# Minibinder variants against a MarR family DNA-binding transcriptional regulator

Target sequence: MAADAESEKDTTALTLAEDLRVTLGKFIRGVKTKASTPTTSQSETLSHLDRSGPLSVAELAERRNVRHQSMRLVAGQLESDGLISKMPNPADGRSQLLSITENGRAELLRSRRARTSEIAALIEERLSQEDRRTLEAAVRLLDRLL

Starting binder: SLDDLYDSLSDEELQALMQSGPELGIPDFEDPEDLEQFFDEAAENHPEIPEDPTLEEFLSYFKN

Backbone model:
């Protein structure tokens, strides 16, 4: 029935936090479903290589806080698609350096644009101008929480 | 530990797990890091799993 205003006031931050977590999770999954590949791990790996230049699998795993085996599989996927190349590591002949290719840079740009375009399309399709102003303010608040 | 099991798997074994679906009682994985997360969560969700299981033993806990 009517909620106790004192009780709602006492739990408002917790309730908002729970709602935020659930809603962001649903939103992220919905956008990923509508956006094309690559996976999140592929995108992050390409980003590191684009920004930092060649890196070993071990260096990428450390930067991304993932296990070496998982990083090696991601690298294999990217190499298989022509998005990275491998070369001997001059500092350690036992390891290889991974480098982003021109196709990898193009894919990184495409995937960033695809996710942004999907979000923009949802905003255009579903939100009024007033709603967009509210969302803009919410984005600024989220930045302040980080 | 399940960390040791995961770390012991070859690329071929990991890829086979990722292509496994409901027939093994585990999700389909497109991203190797989601499979890694599944192993991490299994330790929390299934304390009955032995400390050093074989891969077959591990998977047996998810078949229906």

All structures and effects on binding described here were predicted by a model, and none was measured.

## 1. Mutant E30A + E33D

E30A + E33D strengthened the modelled interaction, and this mutant became the parent, the best design so far. Loop residue 30 only grazed the target's Thr39 and Gln77, before and after. In helix 3, the shorter Asp33 kept the salt bridge to target Arg64, but stopped packing on Ser41 and Val66 and lay near the like-charged Glu44. Binder Glu36 gained contact with Val66. These mixed changes did not clearly explain the improvement.

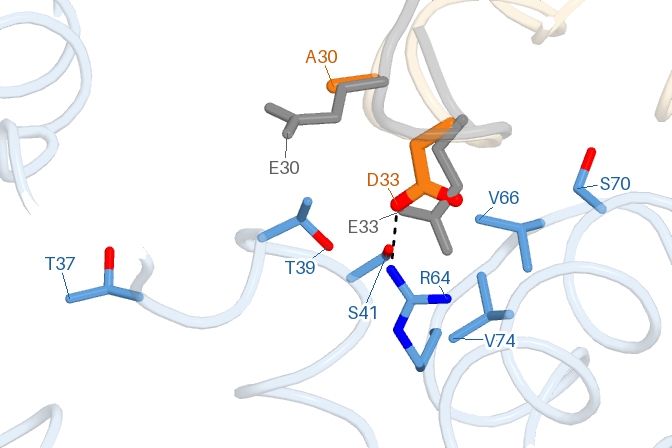
E30A and E33D near target Thr39, Ser41, Arg64 and Val66, with old side chains gray, new ones orange and target residues blue. These views use one predicted model apiece and draw its polar contacts as dashes; only those that persist from model to model count as bonds in the text.

## 2. Mutant Y6S + P32Y

Y6S + P32Y was strongly disfavored by the calculation. In the parent, Tyr6 of helix 1 lay against target Arg67 and hydrogen-bonded to Ser70, while Pro32 of helix 3 rested on target Leu73, Val74 and Gln77. The mutant could not be placed reliably. Lost aromatic contact at 6 or excess bulk at 32 could have been responsible.

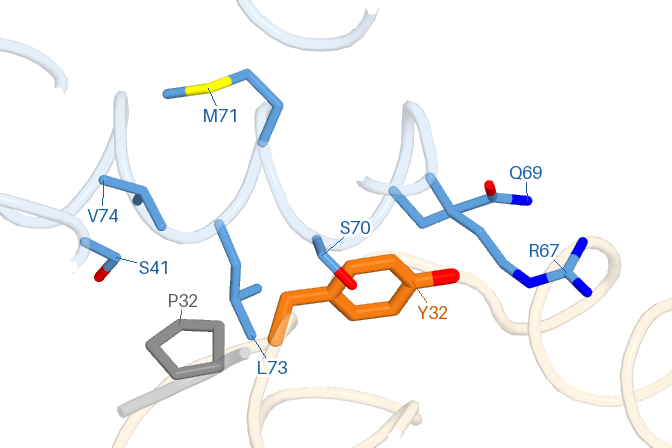
P32Y overlaid on the parent's pose, near target Ser70, Leu73 and Val74.

## 3. Mutant Q15T + D33E + E36Y

Q15T + D33E + E36Y was superior by the score and was carried forward. Residue 15, in helix 2, remained marginal to target Leu73. The restored Glu33 exchanged the Arg64 salt bridge for packing on target Val66 and a hydrogen bond to Ser70. Tyr36 gave up the glutamate's hydrogen bonds and Val66 contact, lying against target Arg67 and Ser70, where a ring could plausibly cover more surface.

Hydrogen bonding to target Gln69 shifted from binder Asp7 to Asp11 and the backbones of Leu9 and Ser10, and Tyr6 lost its bond to Ser70. No single replacement could be credited.

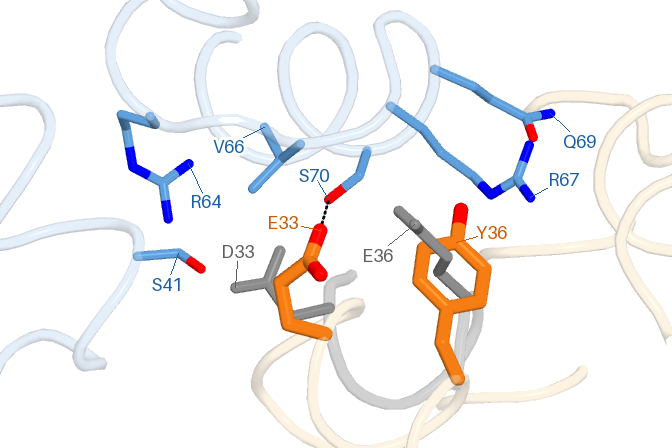
D33E and E36Y beside target Arg64, Val66, Arg67 and Ser70.

## 4. Mutant L14M

The predicted effect of L14M was positive, making it the new parent. In helix 2, Leu14 had touched target Gln69 and Leu73, whereas Met14 touched only Leu73. Binder Asp11 also settled against Leu73 as Met18 left it. The flexible, unbranched methionine may have fitted this hydrophobic spot more easily.

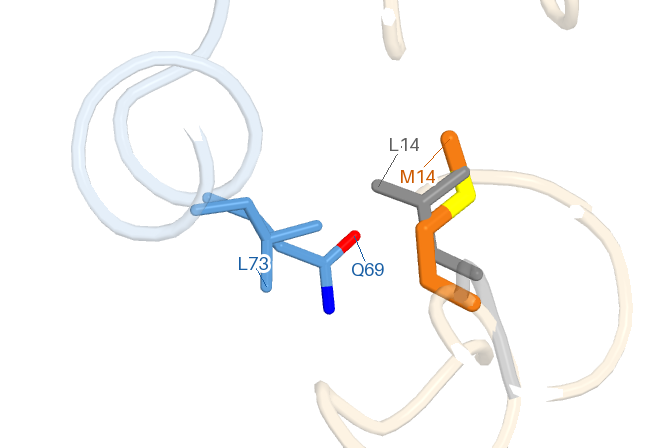
L14M beside target Gln69 and Leu73.

## 5. Mutant M14Q + A30P

M14Q + A30P was predicted to be very harmful, and no dependable binding mode emerged. Glutamine put a polar amide where Met14 had covered target Leu73. Proline, which is rigid and lacks a backbone NH, may have disturbed the main-chain hydrogen bond from Ala30 to target Gln77. Either could have accounted for the loss.

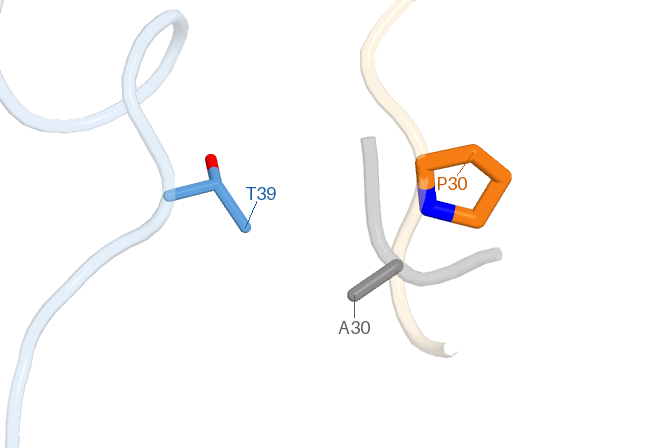
A30P superimposed on the parent's pose, near target Thr39.

## 6. Mutant Y6F + D28P

The calculation favored Y6F + D28P, which replaced the parent. Tyr6 had packed against target Arg67; Phe6 instead bonded to Gln69 through its backbone. Target Gln69 also gained contact with Met14 and a hydrogen bond from Tyr36, while losing its bonds to Ser10 and Asp11. Binder Asp7 lost its salt bridge to Arg67. Residue 28 had no lasting target contact in either form, although proline may have stiffened its loop. The contributions were not separated.

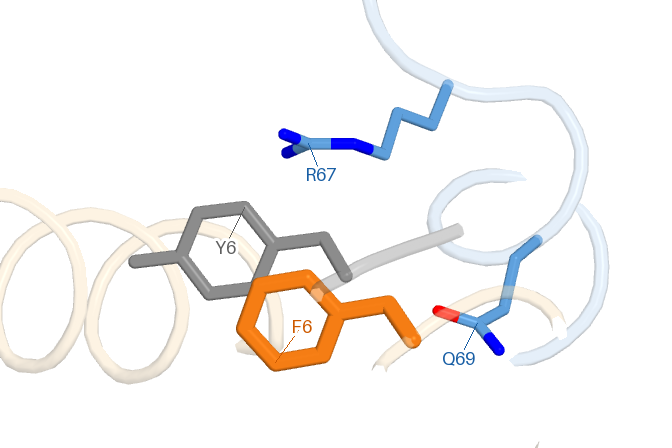
Y6F beside target Arg67 and Gln69.

## 7. Mutant D31T

With D31T, the modelled interaction became much weaker and the binder's placement uncertain. Loop residue Asp31 had rested on target Thr39 and hydrogen-bonded to both the backbone and side chain of Ser41. A carboxylate can accept bonds from an amide and a hydroxyl at once, an arrangement that the neutral, branched threonine probably could not reproduce.

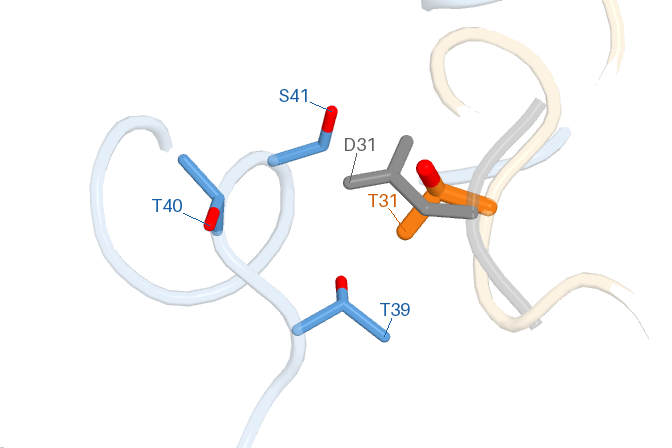
D31T overlaid on the parent's pose, near target Thr39, Thr40 and Ser41.

## 8. Mutant M14G + D31H + P32L

M14G + D31H + P32L was far inferior by the score and yielded no trustworthy complex. Gly14 had no side chain to offer target Gln69 and Leu73, and His31 removed the carboxylate that held target Ser41. Leu32 replaced the compact ring seated on target Ser70, Leu73 and Val74. Any of these might have sufficed.

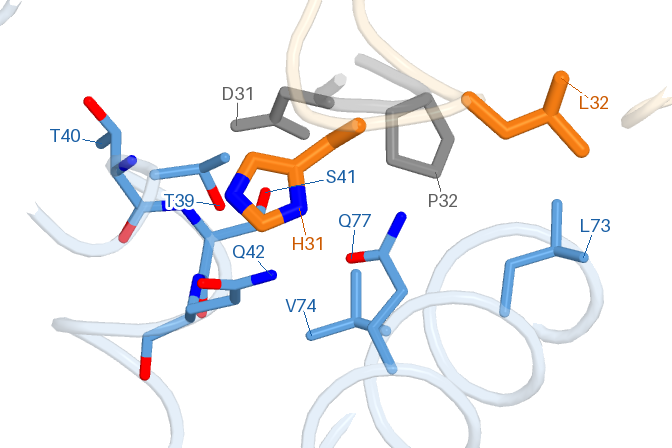
D31H and P32L on the parent's pose, near target Thr39, Ser41, Leu73 and Val74.

## 9. Mutant E33L

E33L had a negative predicted effect, so the parent was retained. Leucine preserved the packing on target Val66 but could not make the glutamate's hydrogen bond to Ser70. Binder Asp7 regained its salt bridge to target Arg67, apparently without compensating. The position seemed to need a polar tip as well as nonpolar contact.

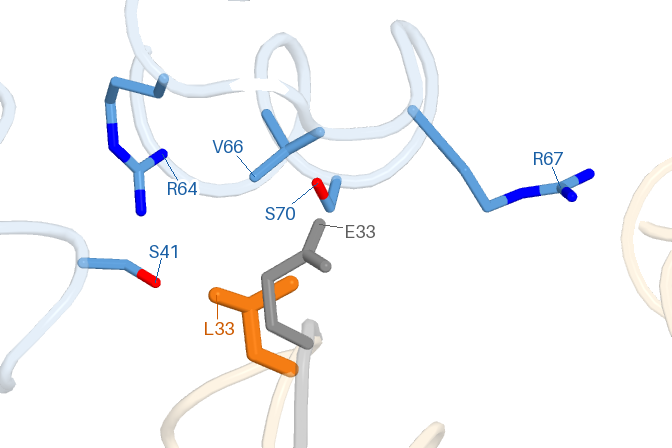
E33L near target Val66 and Ser70.

## 10. Mutant F6G + E33D

F6G + E33D greatly weakened the modelled interaction. Gly6 lost the backbone bond to target Gln69 and scarcely reached it; Met14 also left Gln69, although Asp11 bonded to it. Asp33 gave up Val66 but hydrogen-bonded to target Ser41 and Ser70 and paired with Arg64. Because Asp33 had been tolerated in mutant 1, suspicion fell more on glycine, which can destabilize helices.

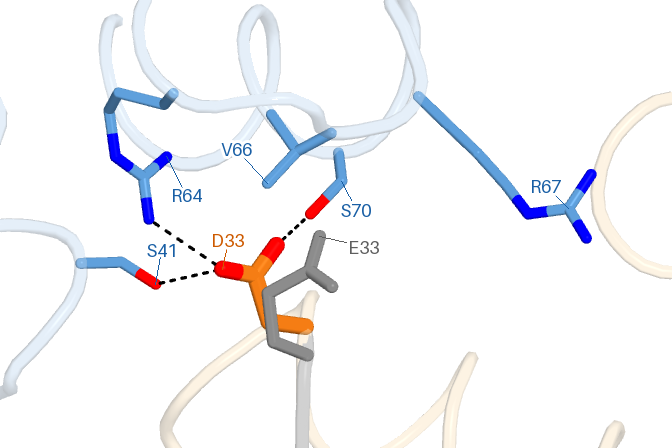
E33D among target Ser41, Arg64, Val66 and Ser70.

## 11. Mutant D11W

The calculation heavily disfavored D11W and found no convincing pose for it. Asp11, in helix 2, had formed a salt bridge with target Arg72 while leaning on Leu73. Tryptophan removed the complementary charge and added a large ring that may not have fitted beside these residues.

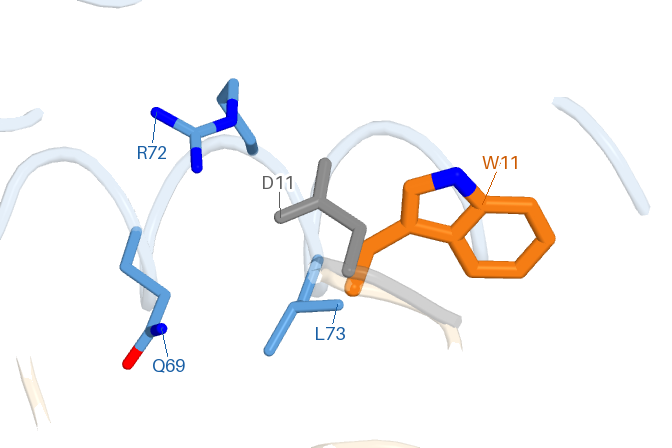
D11W superimposed on the parent's pose, near target Gln69, Arg72 and Leu73.

## 12. Mutant L9N

L9N was predicted to be highly harmful. This loop residue kept its backbone hydrogen bond to target Gln69, and Asp11 gained one. However, Phe6 and Tyr36 lost their bonds to Gln69, and Met14 came off target Leu73. Since Leu9 had engaged the target only through its backbone, its side chain probably helped to hold the binder's own fold in shape.

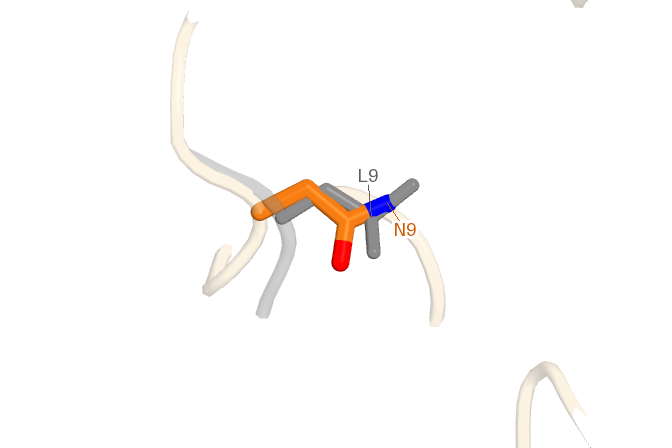
L9N with the parent laid onto the mutant's pose, where no target residue is near enough to be drawn.

## 13. Mutant D11N + P32S + Y36Q

D11N + P32S + Y36Q had a strongly negative predicted effect. Asn11 reduced the salt bridge with target Arg72 to a hydrogen bond. Ser32 bonded to the backbone of target Ser70 but lost Val74. Gln36 hydrogen-bonded to target Arg67 and Ser70 in place of Gln69. Binder Asp3, Phe6 and Asp7 gained contacts with Arg67, while the backbone bonds to target Gln69 and Gln77 disappeared. The new interactions apparently could not offset these losses.

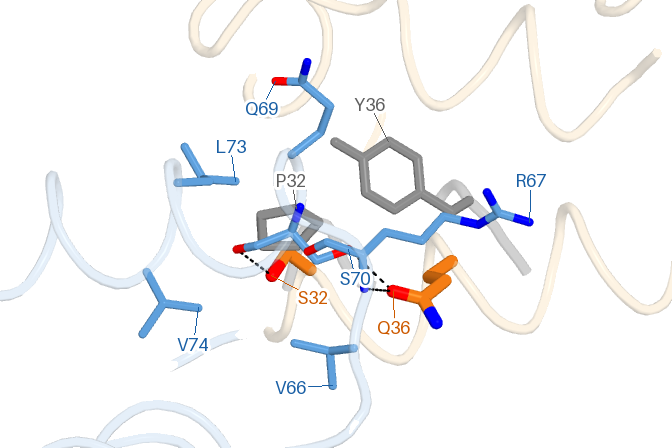
P32S and Y36Q near target Arg67, Gln69, Ser70, Leu73 and Val74.

## 14. Mutant L9Y + D31H + Y36H

By the score, L9Y + D31H + Y36H was markedly inferior, with no well-defined position on the target. His31 again removed the carboxylate facing target Ser41, and His36 shortened the side chain that had spanned target Arg67, Ser70 and Gln69. Tyr9 may also have distorted its loop, but the effects could not be disentangled.

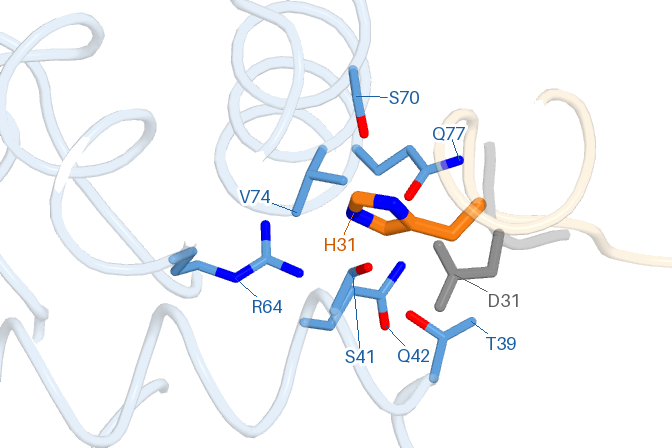
D31H overlaid on the parent's pose, near target Thr39, Ser41 and Gln42.

## 15. Mutant M14L + P32E + Y36E

The modelled interaction was far weaker for M14L + P32E + Y36E, and its geometry was unreliable. Leu14 and Glu36 restored starting residues that had been compatible with a defined interface. Glu32 was therefore the likelier cause, as it put a charge where proline had met the target's hydrophobic Leu73 and Val74.

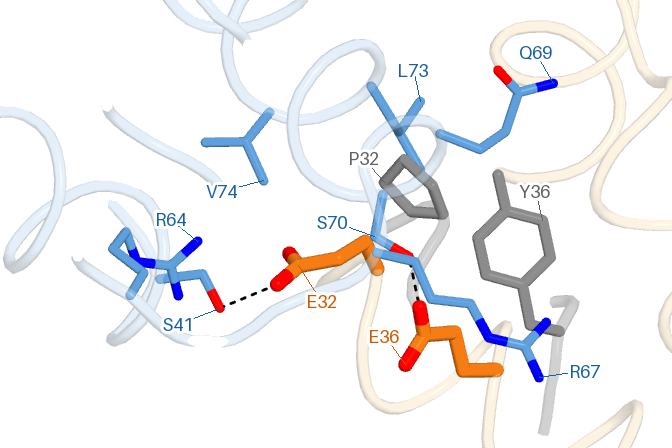
P32E and Y36E near target Arg67, Ser70, Leu73 and Val74.

## 16. Mutant F6M + E33Q

F6M + E33Q was predicted to do substantial harm. Gln33 retained the glutamate's contacts with target Val66 and Ser70, but Met6 lost the backbone bond to target Gln69 and only brushed it and Arg67. Met14 and Tyr36 also released Gln69, despite gains by Asp7 at Arg67 and Asp11 at Gln69. This suggested a role for the ring at 6, although the lost charge at 33 could also have mattered.

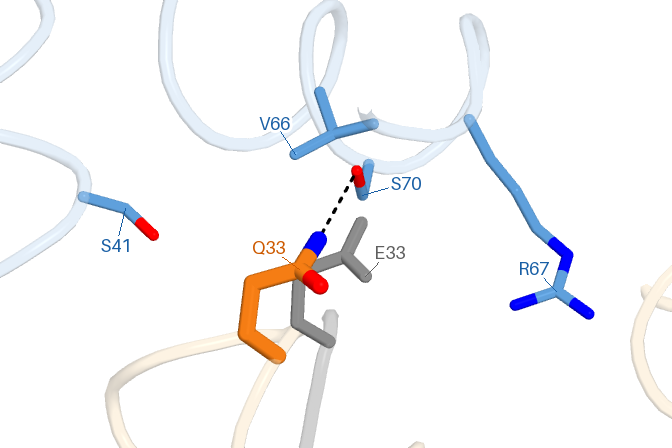
E33Q near target Ser41, Val66, Arg67 and Ser70.

## 17. Mutant D3A + D11V + D31H

D3A + D11V + D31H was sharply disfavored by the calculation, which could not dock it with confidence. The replacements removed the carboxylates that paired Asp3 of helix 1 with target Arg67, Asp11 with Arg72, and Asp31 with Ser41. Losing these polar anchors was the probable cause, though the share of each was unknown.

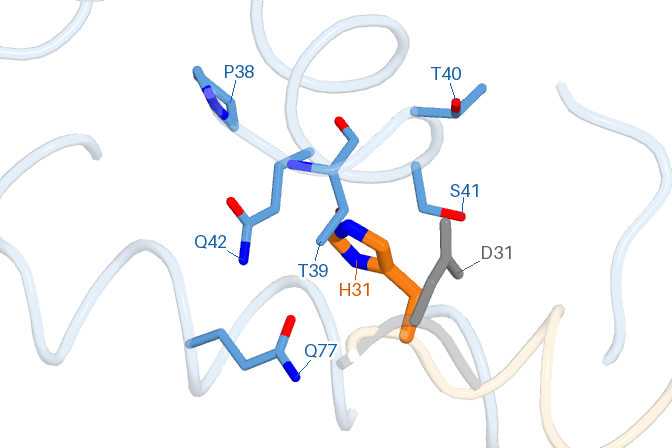
D31H superimposed on the parent's pose, near target Thr39, Thr40 and Ser41.

## Final design and preferences of the target

Mutant 6 was the best overall, with a confidently predicted interface, and was far superior to the starting binder by the score. It carried Y6F + L14M + Q15T + D28P + E30A + E36Y.

Final binder: SLDDLFDSLSDEEMTALMQSGPELGIPPFADPEDLYQFFDEAAENHPEIPEDPTLEEFLSYFKN

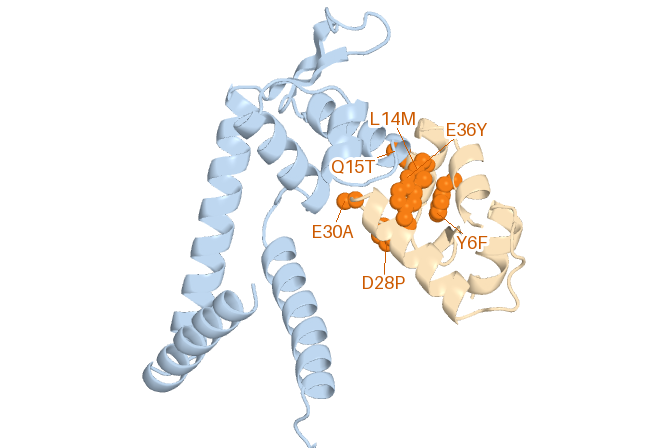
The final complex, with the target pale blue, the binder pale orange and side chains that differ from the start as orange spheres.

The predictions favored acidic binder residues facing the target's polar groups: Asp31 at Ser41, Asp11 at Arg72 and, on thinner evidence, Asp3 at Arg67. Glu33 combined packing on target Val66 with a hydrogen bond to Ser70. The target's Leu73 was best served by the flexible, nonpolar Met14 and the compact Pro32, which also covered Val74. The preferred design had aromatic residues at 6 and 36 and leucine at 9, all hydrogen-bonded to target Gln69, with 6 and 9 using their backbones.

Single replacements argued against threonine at 31, tryptophan at 11, asparagine at 9 and, less strongly, leucine at 33. Replacing Pro32, removing the ring at 6, or putting glycine or glutamine at 14 was also disfavored, but only ever in combination. Across the series, extra polar contacts did not raise predicted binding when the existing network around target Gln69 was disrupted.